Target, a putative quinol monooxygenase from Pedobacter: MTFVIVGFVNTLTFAQSVQMVRIAKLEIYPEHLAQYKKLLEEEITSSIKKEPGVLTLYAVAEKDRPNFITIFETYLDEQAYQKHLKSPHFIKYKTSTEKMVKNLELIPCLPISLGAKQKH

Starting antibody Fv: VH: EVQLVESGPALVKPTQTLTLTCSFSGFSLTTFKERVSWIRQPPGKALEWLALIRGSEDDTYITYSSSLKTRLTISKDTSKSQVVLTMTNMDPVDTATYYCARSNPLPLGYELAFDLWGRGTLVTVSS VL: QPVLTQPPSASGTPGQRVTISCSGSSSNIAFVLVSWYQQVPGTAPKLLIYGNDDRPSGVPDRFSGSKSATSASLAISGLQSEDEADYYCAAPDARRPDVAVFGGGTKLTVL

The two are predicted to dock like this:
Amino acid sequence: MTFVIVGFVNTLTFAQSVQMVRIAKLEIYPEHLAQYKKLLEEEITSSIKKEPGVLTLYAVAEKDRPNFITIFETYLDEQAYQKHLKSPHFIKYKTSTEKMVKNLELIPCLPISLGAKQKH
Amino acid sequence: EVQLVESGPALVKPTQTLTLTCSFSGFSLTTFKERVSWIRQPPGKALEWLALIRGSEDDTYITYSSSLKTRLTISKDTSKSQVVLTMTNMDPVDTATYYCARSNPLPLGYELAFDLWGRGTLVTVSS
Amino acid sequence: QPVLTQPPSASGTPGQRVTISCSGSSSNIAFVLVSWYQQVPGTAPKLLIYGNDDRPSGVPDRFSGSKSATSASLAISGLQSEDEADYYCAAPDARRPDVAVFGGGTKLTVL
């Protein structure tokens, strides 16, 4: 009995090239940093838990400038991204933090390679 | 009961400064939620967004069209429920109907959609 | 600033379904929510669609919106003579969401 599963593996690799990727760079007023980080953590936790199409939300602060924050965002596709923008938890985060953000730069990205380990 | 009304001169000479006032009622610009923009439309032509203002008195946020940034100033007077647009060095190509419009993400949305418009005021720039 | 491109005109007969496109770069339009406006000649624009596909109260359900990575579309089913108007799409700049851009507008004629 012979199974031929040629080509199916190749099509799965191709599908990952359609993810939506965005970088957000934020400068937070120092007096708001602690509250901002709390609100950001709540938003990220809610998004990952509730939205299967939100794949990655990695937020980091610069060590020597902790009020400078970079968020790396990946989404399954454009529909997942658009649904995320309308989500109650994202809207709550944006409205609650607007006055805390001194500067915001949003950078639409073209993925080159999106590697991560799934460990535990 | 929620409305915006534009007022200002109907005729401006080339090189003069235009000052337009948007008087509004039924909402306030004392929080970050409400936004007022100025948008113009030359006769028979497309809509063009000019400027946006939002935020409290202490933390007012303003953005301008990149192409017109050097000619525009937007401000608000919350005690009078007004937004004011100033545009310098007027030219005949600036002849347009000028609208003020609200974008209201409250409480359910955070997006830039203009849900309330004034009736507009025509400004003619001619010698 | 990003550019939103619409056909300058569209036409249909009563009862027909008509679509109006709004094209943009995948680096902008894919990352934003699009709104649509109806402008009857001599009047101010009226919000017709927001959030790509949501209707404000009072807008009939024969108006609908859709979105892809490179375009937005407004569809009007059951076309009526009073639908004759100019139609504009608008979107924020994906890099600066408090900056808005309008499409060039589409004049819809009902034959």
């Amino acid at each position: 009995m012979t199974f031929v599963i040629v080509g199916f593996v190749n099509t799965l690799t191709f599908a990952q090239s359609v993810q939506m990727v965005r970088i957000a760079k934020l400068e937070i007023y120092p007096e708001h940093l602690a509250q901002y980080k709390k609100l950001l953590e709540e938003e990220i936790t809610s998004s990952i838990k509730k939205e299967p199409g939100v794949l990655t939300l990695y937020a980091v602060a610069e060590k020597d400038r902790p009020n400078f924050i970079t968020i790396f965002e990946t989404y399954l596709d454009e529909q997942a991204y658009q649904k995320h923008l309308k989500s109650p938890h994202f809207i709550k985060y944006k409205t609650s933090t607007e006055k805390m953000v001194k500067n915001l730069e949003l950078i639409p990205c073209l993925p080159i390679s999106l590697g991560a380990k799934q460990k535990h | 009961e929620v409305q915006l009304v534009e007022s200002g001169p109907a005729l401006v000479k080339p090189t003069q400064t235009l000052t337009l006032t948007c008087s509004f009622s039924g909402f306030s610009l004392t929080t970050f939620k409400e936004r007022v923009s100025w948008i113009r439309q030359p006769p028979g032509k497309a809509l063009e967004w000019l400027a946006l203002i939002r935020g409290s008195e202490d933390d007012t946020y303003i953005t301008y069209s990149s192409s017109l940034k050097t000619r525009l100033t937007i401000s608000k007077d919350t005690s009078k429920s007004q937004v004011v647009l100033t545009m310098t060095n007027m030219d005949p190509v600036d002849t347009a109907t000028y609208y003020c419009a609200r974008s209201n993400p409250l409480p359910l949305g955070y997006e830039l959609a203009f849900d309330l418009w004034g009736r507009g005021t025509l400004v003619t720039v001619s010698s | 600033q990003p550019v939103l491109t619409q056909p300058p005109s569209a036409s249909g007969t009563p009862g027909q379904r008509v679509t109006i496109s709004c094209s943009g770069s995948s680096s902008n339009i894919a990352f934003v929510l699009v709104s649509w406006y109806q402008q009857v000649p001599g009047t101010a624009p009226k919000l017709l669609i927001y959030g790509n596909d949501d209707r404000p109260s009072g807008v009939p359900d024969r108006f609908s919106g859709s979105k892809s990575a490179t375009s937005a579309s407004l569809a009007i089913s059951g076309l009526q003579s009073e639908d004759e108007a100019d139609y504009y799409c608008a979107a924020p700049d994906a890099r600066r969401p408090d900056v808005a851009v309008f499409g060039g507008g589409t004049k819809l004629t009902v034959l």

The site spans helical residues from E78 to K99 and strand residues around M20 and P108. At the start, VL CDR-L1 lies against M20, Y81 and L85, CDR-L2 aspartates pair with K86, and VH arginines pair with E98. Numbering is sequential along each chain, and residues without a VH or VL label are the target's.

All structures and binding outcomes here are computed predictions, not laboratory measurements. Each step is compared with the template, the best design so far, and its changes carry forward only if it replaces that template.

## Step 1: VL 31

Changing F to L at VL position 31 reduces predicted binding. The phenylalanine lies against M20, V21, R22, Y81 and P108. Leucine keeps the backbone hydrogen bond to Y81 and reaches L106, but gives up M20 and V21, while VL A30 also loses M20. This broad patch probably needs a larger side chain.

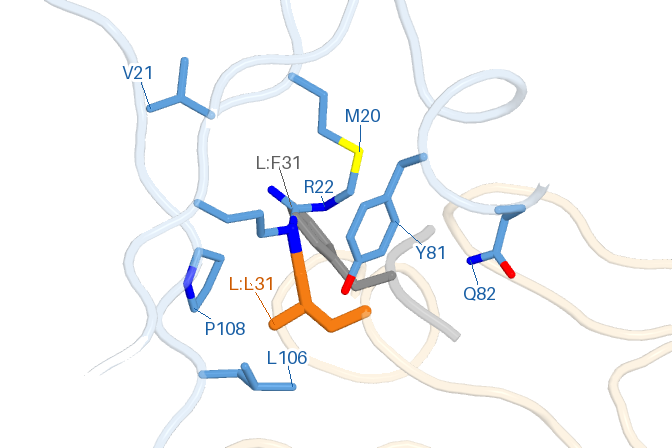
F to L at VL 31 with M20, V21, R22, Y81 and P108, showing the old side chain in gray, the new in orange and the target in blue. Here and below, any dashes link polar atoms that lie close in one sampled model; the text goes by what most predictions agree on, which may be fewer bonds.

## Step 2: VL 53

D to Y at VL position 53 is predicted to be damaging. The aspartate forms a salt bridge with K86, which the neutral tyrosine only grazes. A new contact between VH P107 and L85 apparently cannot replace the charge pair.

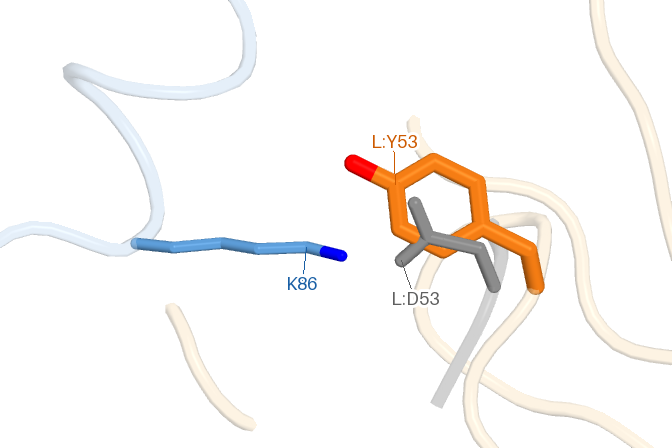
D to Y at VL 53, beside K86.

## Step 3: VL 33

With L to S at VL position 33, computed binding goes down sharply. Leucine rests against L85 and K86, whereas serine just brushes Q82, and VL F31 loses its packing with Y81. Serine is probably too short to fill this space.

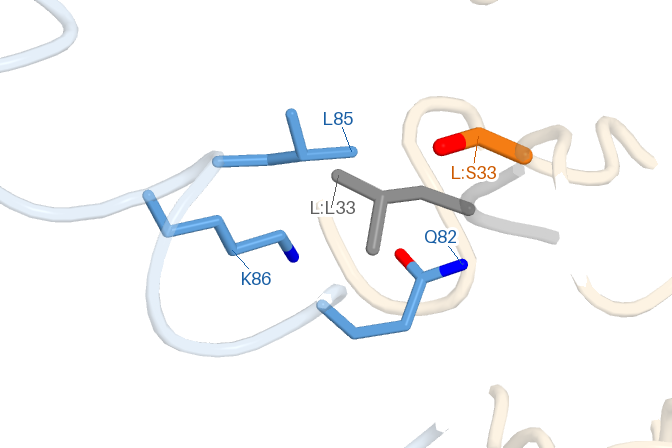
L to S at VL 33, with Q82, L85 and K86.

## Step 4: VH 58

D to K at VH position 58 improves predicted binding and gives a new template. Neither residue holds a consistent target contact, although VL N28 now meets P108. The charge reversal may act at a distance, but the contacts offer no clear explanation.

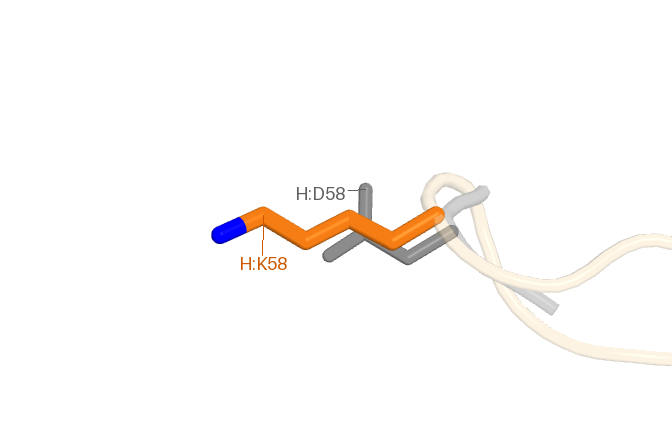
D to K at VH 58, with no target residue near enough to draw.

## Step 5: VL 30 and 51

A to L at VL position 30, with G to R at VL position 51, is predicted to bind much worse. Leucine adds contact with E78 and arginine with K86, but the backbone hydrogen bonds from VL 30 and VL V32 to Q82 disappear. Added bulk may displace CDR-L1, and arginine brings positive charge beside a lysine. Either change could be responsible.

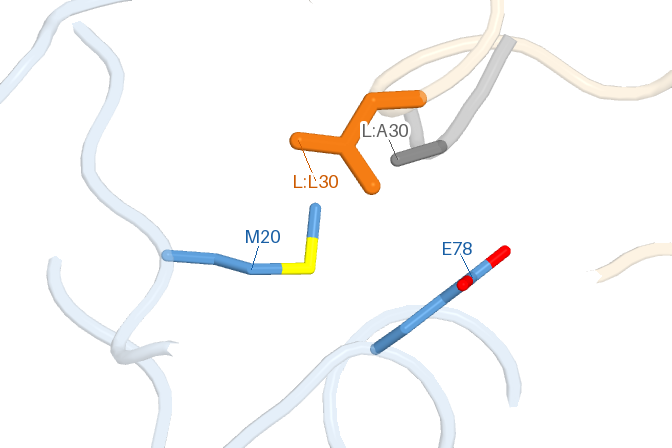
A to L at VL 30, with M20 and E78.

## Step 6: VH 60 and 109, VL 31

This step combines T to D at VH position 60, G to V at VH position 109 and F to W at VL position 31. Computed binding goes up, and all three enter the template.

Valine settles against F90 and K94, where glycine only skimmed K94. Tryptophan keeps the phenylalanine's contacts and the backbone bond to Y81, and extends to V21 and Y75. VH 60 stays off the target. Fuller hydrophobic packing is a plausible cause, though no change is isolated.

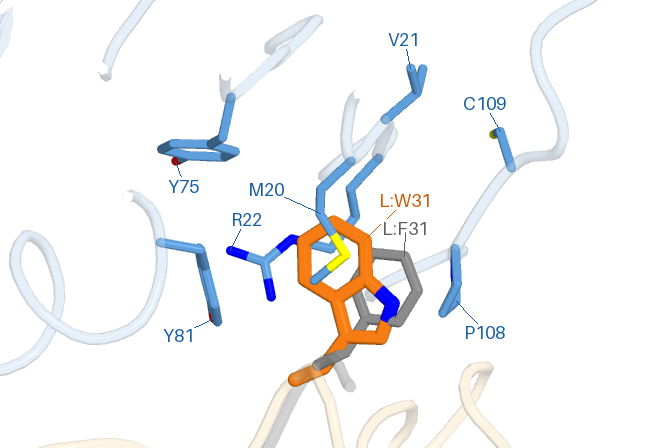
F to W at VL 31, among M20, V21, R22, Y75, Y81 and P108.

## Step 7: VH 32 and 106, VL 33

F to S at VH position 32, L to P at VH position 106 and L to Q at VL position 33 are together predicted to be advantageous, and the template takes them on.

Serine gives up the phenylalanine's contacts with E98 and K99, while proline sits more closely against T95. Glutamine still reaches L85, as leucine did and the serine of step 3 did not, suggesting that length matters more than hydrophobicity at VL 33. The source of the gain is unclear.

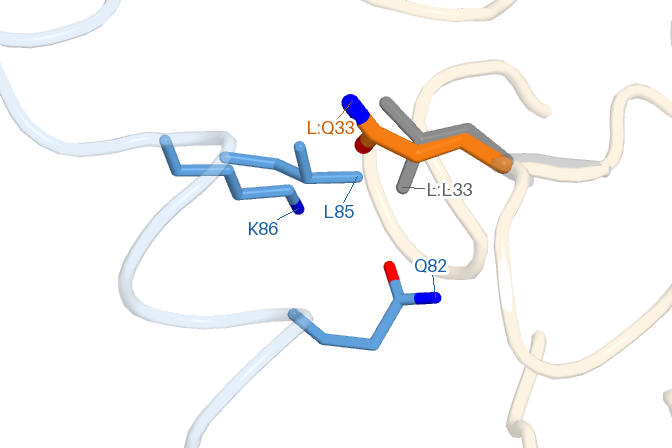
L to Q at VL 33, with Q82, L85 and K86.

## Step 8: VL 32

Predicted binding is reduced by V to Q at VL position 32. Its own backbone bond to Q82 survives, but those from VL A30 to Q82 and VL W31 to Y81 are lost. The branched valine may help hold the loop in shape.

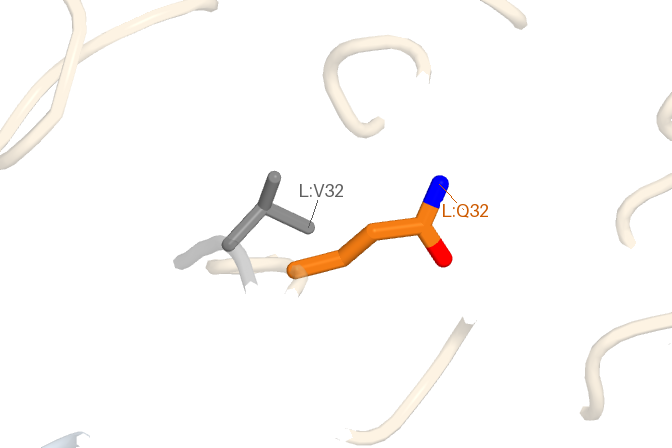
V to Q at VL 32, with no target residue close enough to show.

## Step 9: VH 107

P to I at VH position 107 leaves predicted binding about unchanged, so proline stays. Its packing against I91 becomes a glancing touch with isoleucine, which suggests that this contact contributes little.

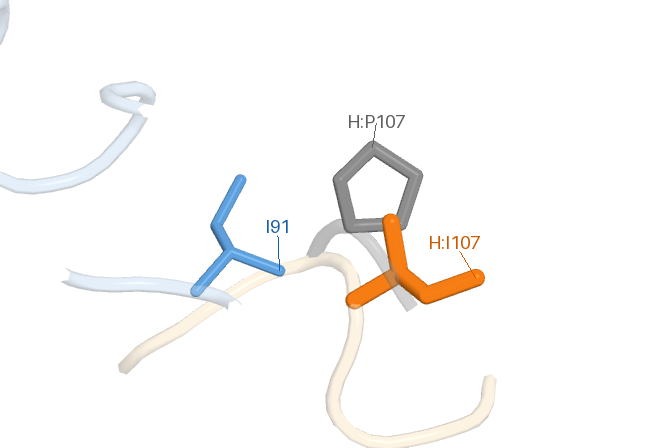
P to I at VH 107, next to I91.

## Step 10: VH 109, VL 53 and 98

The design with V to N at VH position 109, D to Y at VL position 53 and D to F at VL position 98 is predicted to bind worse.

Polar asparagine keeps K94 but loses the hydrophobic F90 and I91, and VH Y110 loses L85 and L106. Tyrosine lies against K86 without a salt bridge, and VL 98 makes no lasting contact either way. The tyrosine was unfavorable alone in step 2, so the asparagine's share is uncertain.

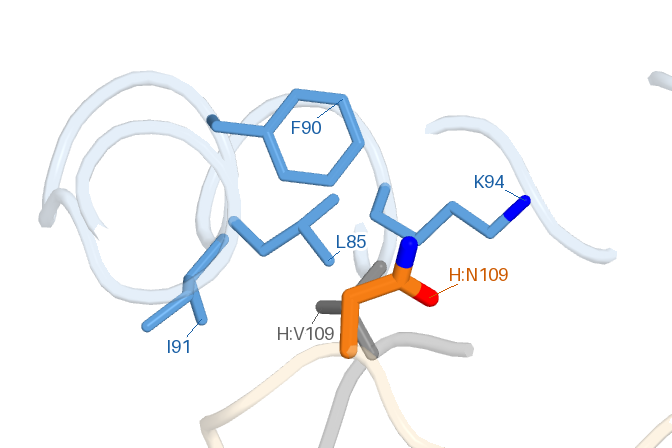
V to N at VH 109, with L85, F90, I91 and K94.

## Step 11: VL 54

D to E at VL position 54 is predicted to be tolerated, without displacing the template. Both acids form the salt bridge with K86, so charge seems to matter more than exact length.

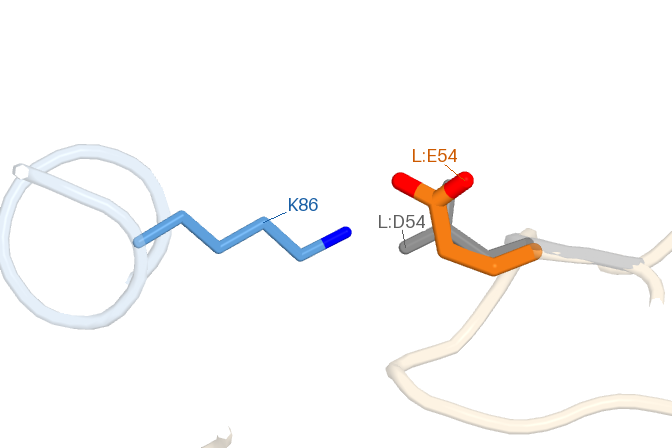
D to E at VL 54, beside K86.

## Step 12: VL 31 and 32

Computed binding goes down steeply with W to F at VL position 31 and V to T at VL position 32. The smaller ring no longer reaches Y75, and both VL 32 and VL A30 lose their backbone bonds to Q82. Threonine resembles valine in shape, so hydrophobicity may also matter at VL 32, though the two effects cannot be separated.

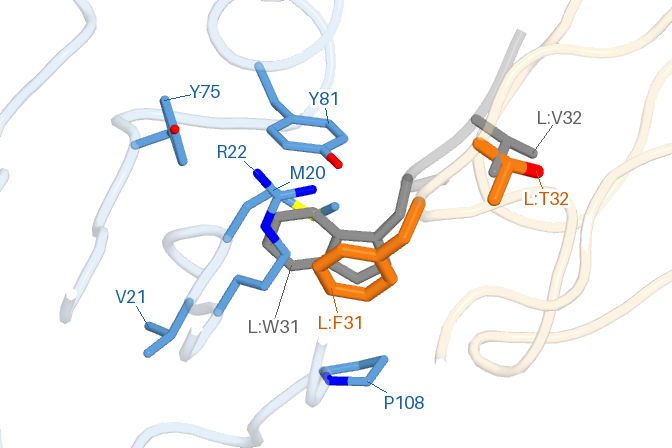
W to F at VL 31 and V to T at VL 32, with M20, V21, R22, Y75, Y81 and P108.

## Step 13: VH 58

After K to A at VH position 58, predicted binding is essentially unchanged, and lysine is retained. In the current template it forms a salt bridge with E31, which alanine cannot. The gain in step 4 may therefore owe more to removing an acid near E31 than to adding a base.

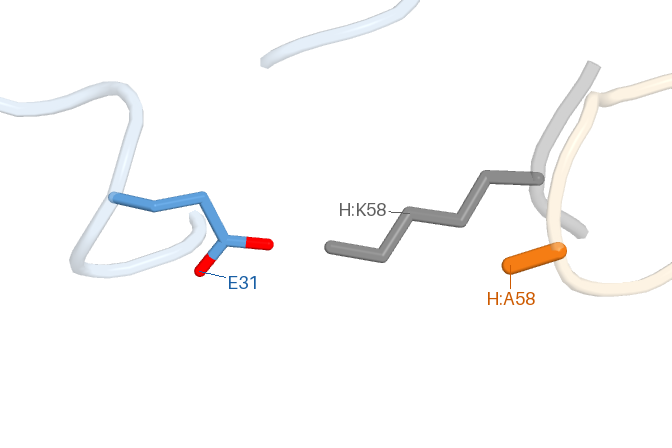
K to A at VH 58, with E31.

## Step 14: VH 32 and 109, VL 98

S to F at VH position 32, V to P at VH position 109 and D to E at VL position 98 leave computed binding about level, and none is kept.

Phenylalanine regains E98 and K99, and proline adds L85 to the valine's contacts with F90, I91 and K94. VL 98 remains clear of the target, and VH K58 loses its bridge to E31. The extra packing brings no net predicted benefit.

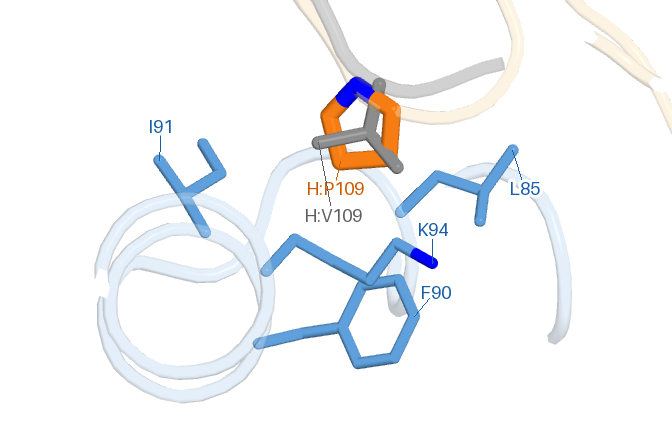
V to P at VH 109, with L85, F90, I91 and K94.

## Step 15: VH 107, VL 95

P to G at VH position 107, together with R to G at VL position 95, is predicted to be damaging. VH 107 loosens its contact with I91, while the backbone bond from VL 95 to L106 persists. Farther away, VH R54 loses its salt bridge with E98 and VL A30 its bond to Q82. The glycines may make the loops too flexible.

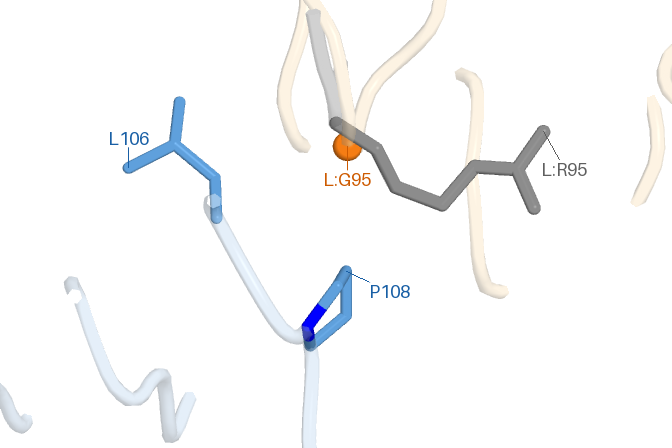
R to G at VL 95, with L106 and P108.

## Step 16: VH 33 and 105

With K to H at VH position 33 and P to L at VH position 105, predicted binding is improved, and this becomes the template. Lysine had no stable contact, whereas histidine lies against T95 and E98 and hydrogen-bonds to E98. VH S32 also gains a backbone bond to K99. Histidine looks the likelier contributor, but VH 105, though off the target, could reshape CDR-H3.

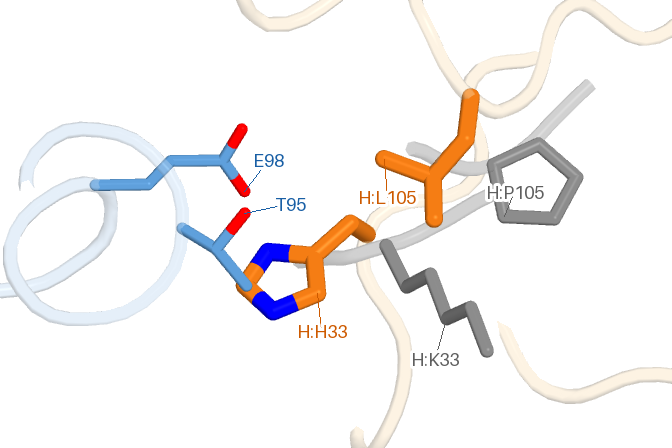
K to H at VH 33 and P to L at VH 105, with T95 and E98.

## Step 17: VH 109

V to I at VH position 109 is predicted to be tolerated but brings no gain, so valine stays. Isoleucine keeps F90 and trades I91 for K94. Either branched hydrophobic residue seems to suit this spot.

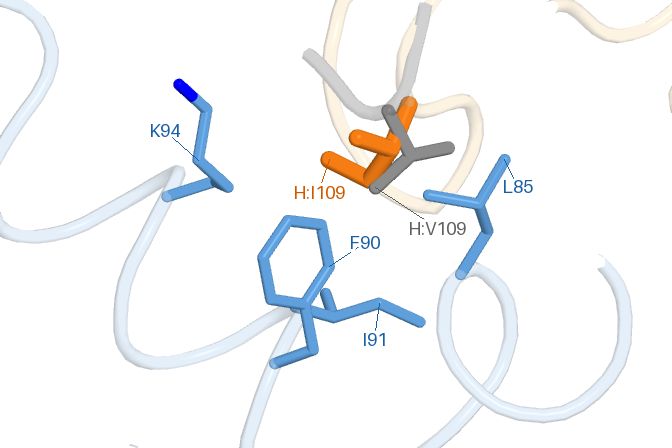
V to I at VH 109, with L85, F90, I91 and K94.

## The resulting design

The best design comes from step 16. It is predicted to bind far better than the start, with a confidently modelled interface. It carries S32, H33, K58, D60, L105, P106 and V109 in VH, and W31 and Q33 in VL.

Final sequence: VH: EVQLVESGPALVKPTQTLTLTCSFSGFSLTTSHERVSWIRQPPGKALEWLALIRGSEKDDYITYSSSLKTRLTISKDTSKSQVVLTMTNMDPVDTATYYCARSNLPPLVYELAFDLWGRGTLVTVSS VL: QPVLTQPPSASGTPGQRVTISCSGSSSNIAWVQVSWYQQVPGTAPKLLIYGNDDRPSGVPDRFSGSKSATSASLAISGLQSEDEADYYCAAPDARRPDVAVFGGGTKLTVL

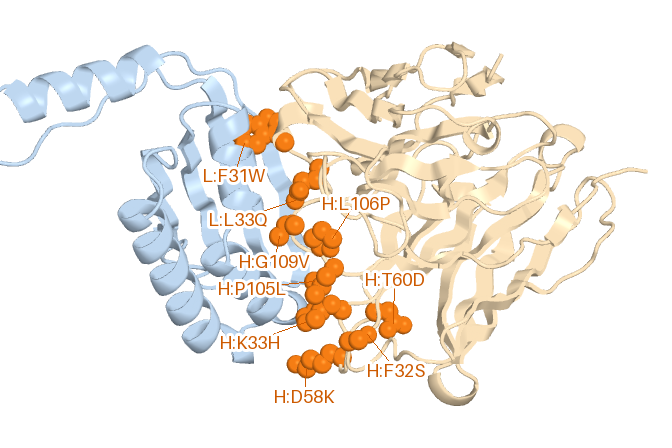
The final complex, with the target in pale blue, the binder in pale orange and side chains that differ from the start as orange spheres.

## What the target wants

In CDR-L1, the predictions favor a large aromatic at VL 31 over the M20, Y75, Y81 and P108 patch, and a side chain at VL 33 long enough to reach L85. VL A30 and V32 are best kept, since every step that broke their backbone bonds to Q82 lowered computed binding. K86 favors acids at VL 53 and 54.

On the VH side, the favored designs surround E98 with VH H33, R35 and R54, and cover F90 with a compact hydrophobic residue at VH 109 beside VH Y110. VH 58 accepts lysine or alanine.

The predictions argue against shrinking VL 31 or 33, polar replacements at VL 32, losing the charge at VL 53 and an acid at VH 58. From combined changes only, they also disfavor added bulk at VL 30 and 51, and glycines at VH 107 and VL 95.